Side-chain replacements in a minibinder against a HotDog domain

The binder covers a run of β-strands and adjoining loops on its target, an acyl-CoA thioesterase-like N-terminal HotDog domain-containing protein from Burkholderiales. This surface mixes hydrophobic side chains with asparagines, arginines and glutamates, and the 71-residue binder meets it with three helices and an N-terminal loop. Structures and binding changes alike are computed and scored, not measured in the laboratory.

Target sequence: MSDSNYFTRMQRGLASAPAVAGLLGGVVRVADLVAGTLESDYIATRAFLNPAGQVQGGMLGAMLDDVTAMLVTATLADGEFCTTLNLNLSFLRPAQAGPLLGRARLERRGRNVCNVVGELRQDGQVVAIATAICMLVRPA

Starting binder: RPPFDFRELVGLEAYLRFMERAVESLEAFIEYVKKNPDDMNITEEDIEELREFLEYFKEEVEEAEEELARQ

The predicted pose of the binder on its target:
């Protein structure tokens, strides 16, 4: 099933990743669809920093939105997409420019909506967490 | 428990505050969708599933409050 979906084609270089992944330095490292989890690397550049030299919270939010949506995308049939309806964030520690690790886990799945949770780590510490509600969009 | 668990990652008090905000946010979203039925192409069936998610979030808040009280 996953061998022919958009996620699989993207991982094989046969489909374009979303443009936002390029901005965020996002690379999927592991997807475990039995466990309902996914991990991605991200890179915060100097362009993401606030005046205090810390990663802007909105950029961490974008990474969390990406990693949670990517997990849902990995579960979808070809031609299906997801869109984020609600994203609730907590910022727990400041983040610095450099690499971050995002992880997502599918929490609950309905017919057309699902709940996914995500975390970002930097240097072994959690910097932000999120809950996402995503809507599944199917071709007519 | 799932493979990663926010209670273990961030501690119980931080998890509780996070889930309380998640409840408030989802409540507001559901209310918006009910008042604006054409905005999101969200069916009454979808709204009922969102209410089930909200009930689950509220249960998580209750469980976290009870566990915190035992500490």

Each variant is made from the running best, initially the starting binder, and compared with it. Residues belong to the binder unless marked as the target's.

1. Phe4→Leu/Leu26→Met. Phe4, in the N-terminal loop, lies against target Arg103, Ala104, Arg105, Val117 and Glu119; Leu26, in helix 2, grazes target Ile133. The variant is expected to be a weaker binder and is dropped. It cannot be placed reliably on the target, so contacts offer no explanation.

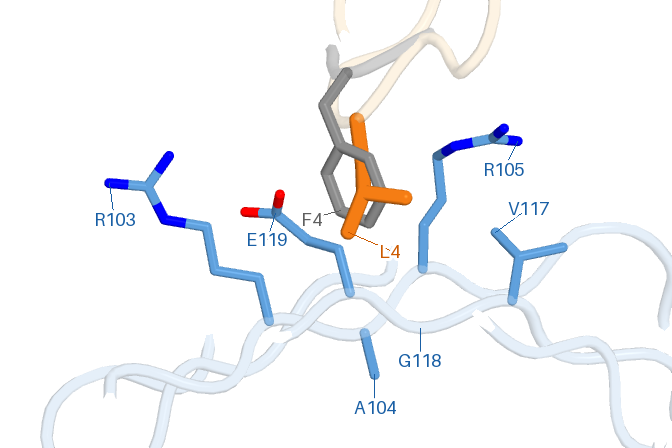
Phe4→Leu near target Arg103, Arg105 and Val117, with the old side chain gray, the new one orange and target residues blue. Here and below, any dashes link polar atoms that lie close in one sampled model; the text goes by what most predictions agree on, which may be fewer bonds.

2. Tyr56→Met. In helix 3, Tyr56 hydrogen-bonds to target Glu107 and rests against target Arg108. Predicted binding is about the same, and tyrosine stays. Methionine keeps only the arginine contact, suggesting that the hydrogen bond adds little.

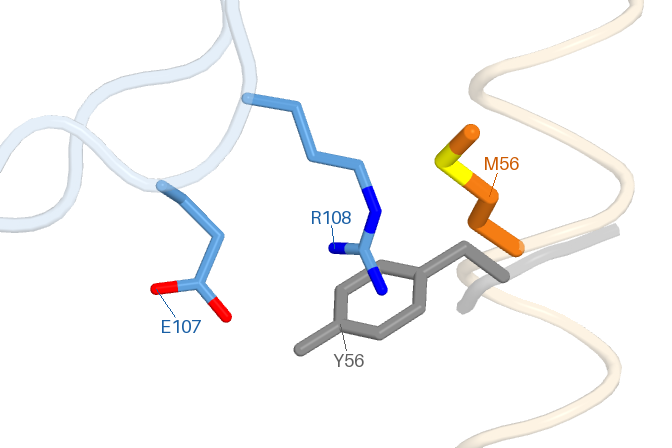
Tyr56→Met beside target Glu107 and Arg108.

3. Pro2→Trp/Arg21→Tyr. Loop residue Pro2 touches target Arg105, while Arg21 of helix 2 hydrogen-bonds to target Ser90 and the backbone of target Leu89. The pair is predicted to weaken binding and is discarded. No dependable binding mode emerges; lost arginine bonds or tryptophan's bulk could be responsible.

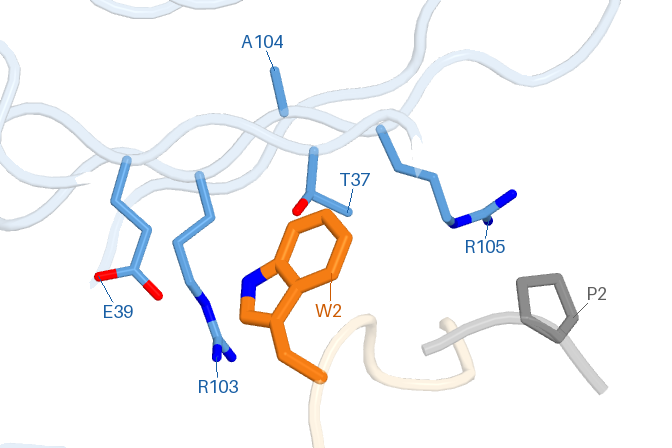
Pro2→Trp, laid onto the earlier design's pose, near target Thr37, Glu39 and Arg105.

4. Phe18→Leu/Phe29→Tyr. Both lie in helix 2, where Phe18 covers target Leu89, Ser90 and Ile129 through Thr131, and Phe29 meets target Leu85. The score is essentially level, and neither is kept. Leucine covers much the same patch and tyrosine retains target Leu85, so packing is probably largely preserved.

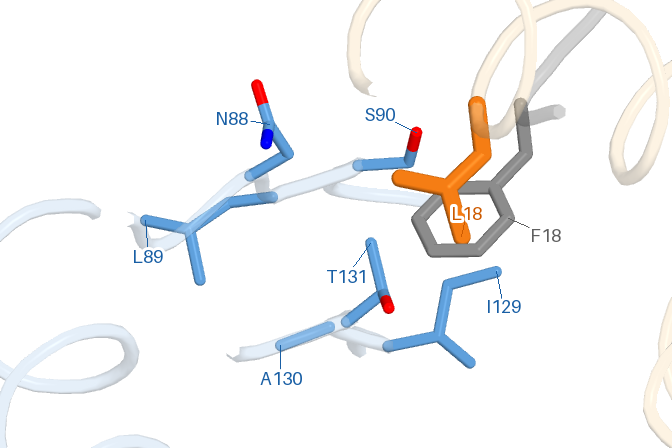
Phe18→Leu near target Asn88, Leu89, Ile129 and Thr131.

5. Phe53→Ile. This helix 3 ring spans target Arg108, Val113, Cys114, Asn115 and Ile133. The replacement is predicted to strengthen binding and enters the running best. Isoleucine touches only target Asn115 and Ile133, so a compact, branched side chain may fit better despite reaching less surface.

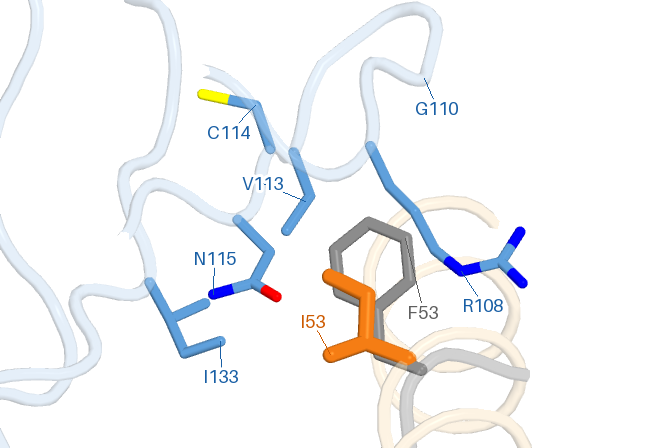
Phe53→Ile among target Arg108, Val113, Asn115 and Ile133.

6. Phe4→Arg/Glu49→Gly. Besides packing, Phe4 hydrogen-bonds through its backbone to target Arg105; Glu49, in helix 3, bonds to the backbone of target Arg111, Asn112 and Val113. Far inferior by the score, the variant is dropped. Arg4 finds no lasting contact and Gly49 merely brushes target Val113, suggesting that two anchors are lost together.

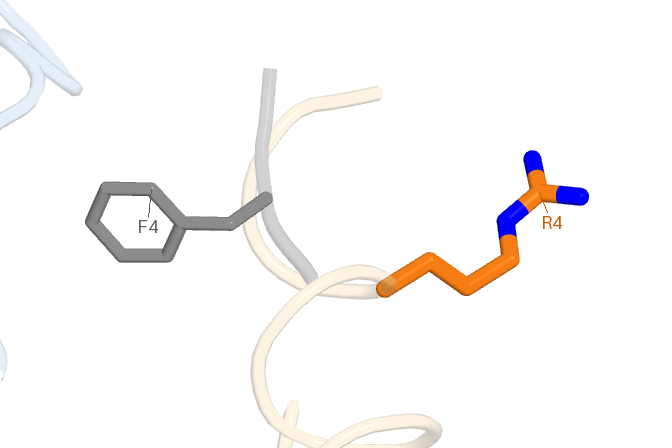
Phe4→Arg, with the old binder laid onto the new pose and no target residue close enough to draw.

7. Phe4→Tyr/Phe18→Leu. Phe4 contacts target Arg103 through Arg105 and Val117, and Phe18 bridges target Leu89 and Ile129. Expected binding hardly changes, so the running best stands. Tyr4 trades target Val117 for Thr37 and loses its backbone bond, while Leu18 adds target Asn88; gains and losses may cancel.

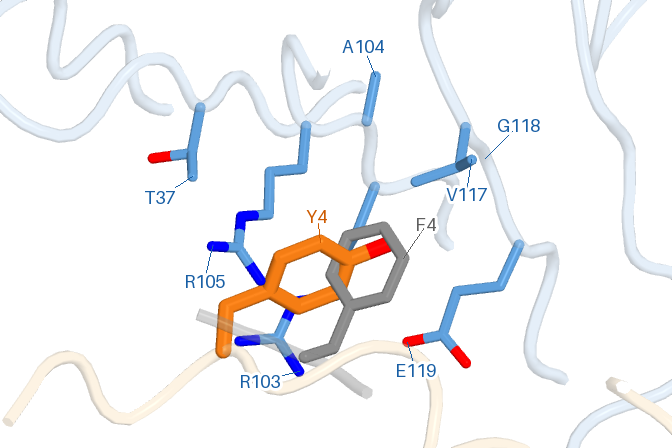
Phe4→Tyr near target Thr37, Arg103, Arg105 and Val117.

8. Phe4→Leu. The ring lying on target Arg103 through Arg105 and Val117 is now replaced alone. This variant is expected to be a stronger binder and becomes the running best. Leucine preserves those contacts and the backbone bond and adds target Glu119, perhaps by seating more closely. The setback in variant 1 therefore probably reflects Met26 or the earlier background with Phe53.

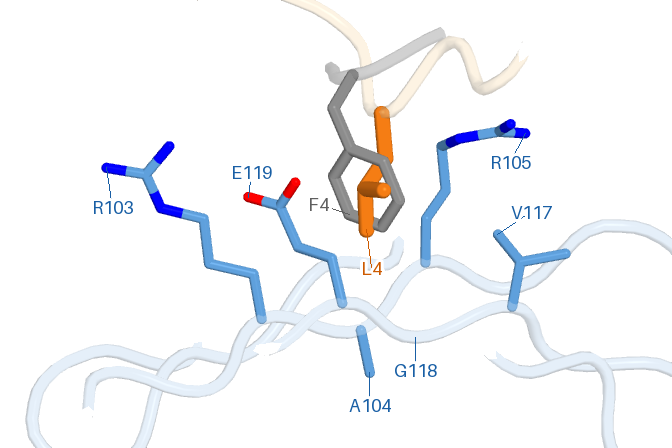
Phe4→Leu beside target Arg103, Arg105, Val117 and Glu119.

9. Ile53→Leu/Phe57→Asn. These helix 3 neighbors both lean on target Asn115 and Ile133. The replacements are predicted to weaken binding greatly and are not kept. The binder's placement becomes uncertain; a disrupted hydrophobic patch is plausible, but neither replacement can be singled out.

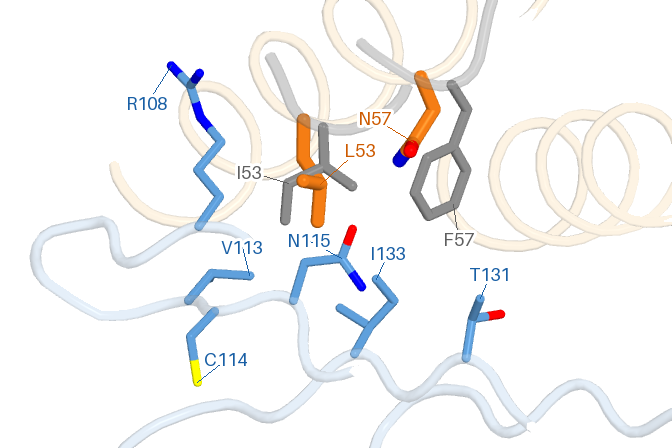
Ile53→Leu/Phe57→Asn near target Val113, Asn115 and Ile133.

10. Arg1→His/Glu49→Lys. The N-terminal Arg1 hydrogen-bonds to target Thr37, and Glu49 to the backbone of target Arg111 through Val113. A much weaker binder is expected, and the variant is set aside. Both lose those bonds, though Lys49 still touches target Gly110 and Val113. Lysine cannot accept hydrogen bonds from backbone amides and brings positive charge to an arginine-rich loop, which likely contributes.

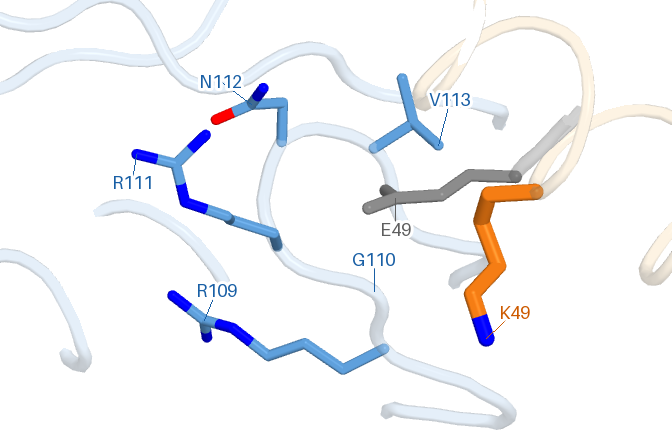
Glu49→Lys beside target Arg109 through Val113.

11. Glu45→Gln. In the running best, this helix 3 glutamate only skims target Arg111. The replacement is neutral by the score and is not adopted. Glutamine is equally peripheral, so the charge here seems to matter little.

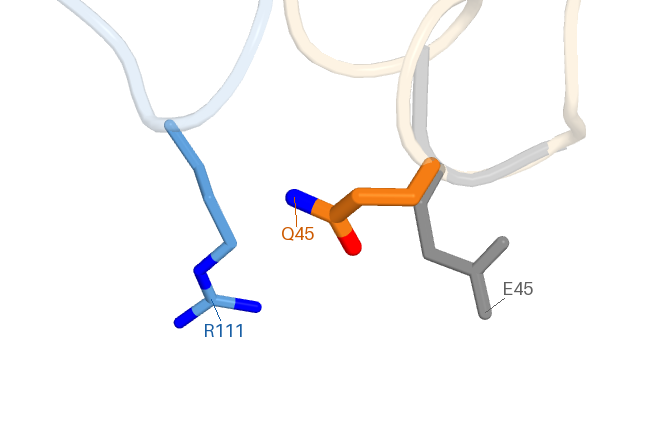
Glu45→Gln near target Arg111.

12. Ala22→Asn/Glu49→Ser. Ala22, in helix 2, lightly touches target Asn88 and Thr131; Glu49 holds the backbone of target Arg111 through Val113. The variant is inferior by the score and is discarded. Asn22 hydrogen-bonds to both its neighbors, but Ser49 keeps only a contact with target Val113. As in variants 6 and 10, losing glutamate's backbone bonds is a likely cost, though it is not tested alone.

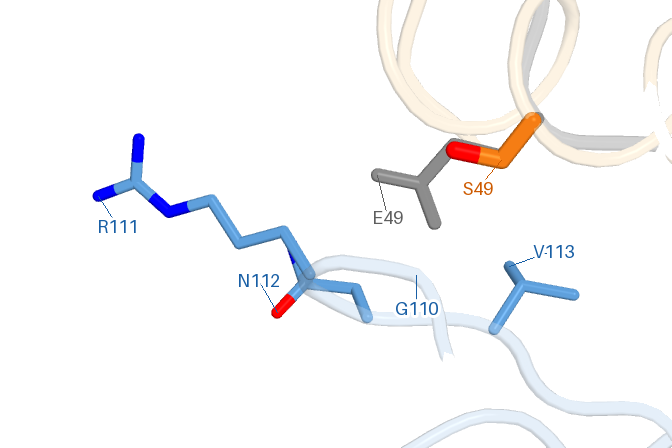
Glu49→Ser beside target Gly110 through Val113.

13. Pro3→Tyr/Phe29→Thr. Loop residue Pro3 has no persistent contact at this stage, and Phe29 rests on target Leu85. Together they are predicted to strengthen binding, and both replacements are carried forward. Tyr3 lies against target Thr37, Arg103 and Arg105, hydrogen-bonding to target Glu39 and, through its backbone, to target Arg105. Thr29 bonds to target Asn86. Either set of new polar contacts could explain the gain.

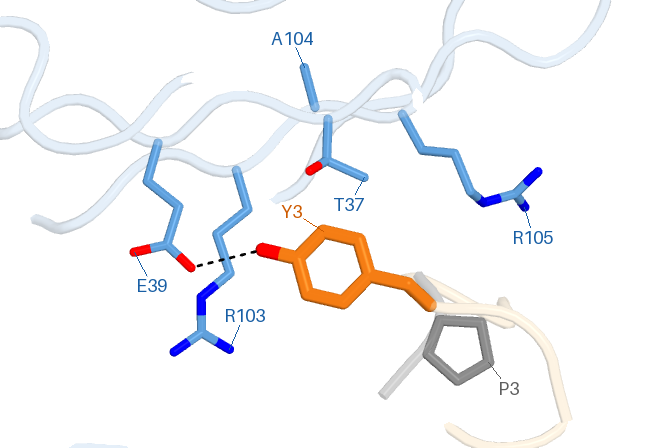
Pro3→Tyr among target Thr37, Glu39, Arg103 and Arg105.

14. Leu4→Glu/Phe18→Tyr. Leu4 nestles among target Arg103 through Arg105, Val117 and Glu119; Phe18 covers target Asn88 through Ser90 and Ile129 through Thr131. Predicted binding weakens, leaving the running best unchanged. Tyr18 adds hydrogen bonds to target Asn88 and Thr131, but Glu4 disengages and Tyr3 loses target Glu39. A carboxylate probably suits the partly hydrophobic site beside target Glu119 poorly.

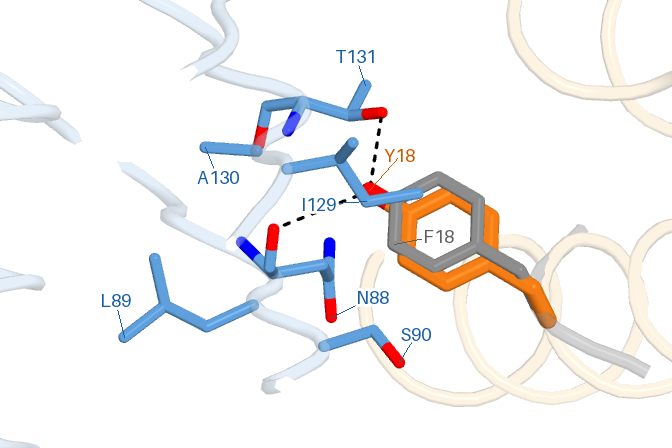
Phe18→Tyr near target Asn88, Ser90, Ile129 and Thr131.

15. Glu8→Lys/Asp46→Val. Glu8, in helix 1, has no stable target partner; Asp46, in helix 3, hydrogen-bonds to target Asn112 and touches target Met135. Superior by the score, this variant becomes the running best. Val46 settles against target Val113 and Met135, Glu49 gains a bond to target Asn112, and Lys8 remains unengaged. Hydrophobic packing may be the reason, although the shift in charge could also contribute.

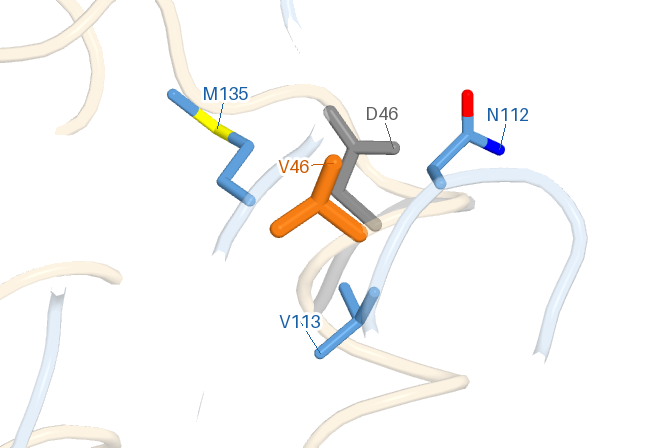
Asp46→Val beside target Asn112, Val113 and Met135.

16. Val33→Phe/Glu60→Lys. Neither Val33 in helix 2 nor Glu60 in helix 3 consistently reaches the target. The variant is expected to be a stronger binder and is kept. Phe33 and loop residue Ile42 now both meet target Leu85, whereas Lys60 stays free. Better burial of that leucine is a plausible cause, but the two replacements are not separated.

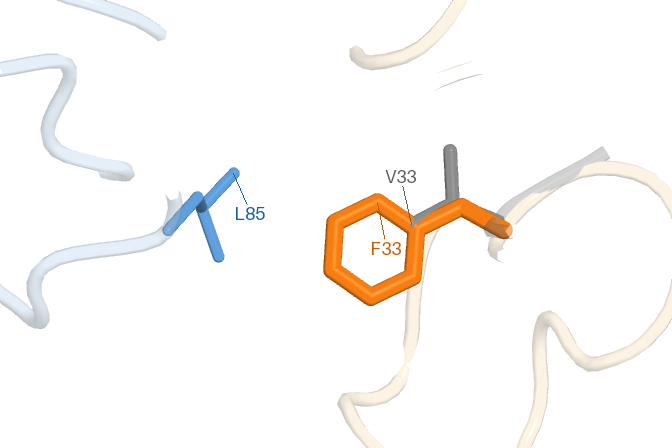
Val33→Phe beside target Leu85.

Variant 16 is the overall best, far superior to the start by the score and with a confidently predicted interface. It carries Pro3→Tyr/Phe4→Leu/Glu8→Lys/Phe29→Thr/Val33→Phe/Asp46→Val/Phe53→Ile/Glu60→Lys.

Final binder: RPYLDFRKLVGLEAYLRFMERAVESLEATIEYFKKNPDDMNITEEVIEELREILEYFKEKVEEAEEELARQ

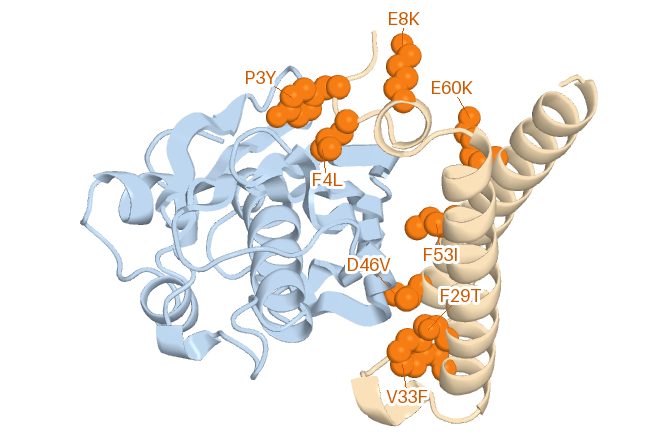
The whole final complex, with the target pale blue, the binder pale orange and side chains that differ from the start as orange spheres.

The predictions favor aliphatic side chains at binder positions 4 and 53, the two gains shown in isolation: leucine by target Arg105 and Val117, and isoleucine on target Asn115 and Ile133. Paired replacements support glutamate at 49 against the backbone of target Arg111 through Val113, tyrosine at 3, threonine at 29, phenylalanine at 33 and valine at 46. Position 18 appears to accept phenylalanine or leucine, Arg21 and Phe57 seem worth preserving, and positions 45 and 56 show some latitude. The predictions disfavor variants that put a charge at 4, remove the carboxylate at 49, or combine leucine at 53 with asparagine at 57, and added hydrogen bonds elsewhere do not appear to make up for a lost anchor at 4 or 49.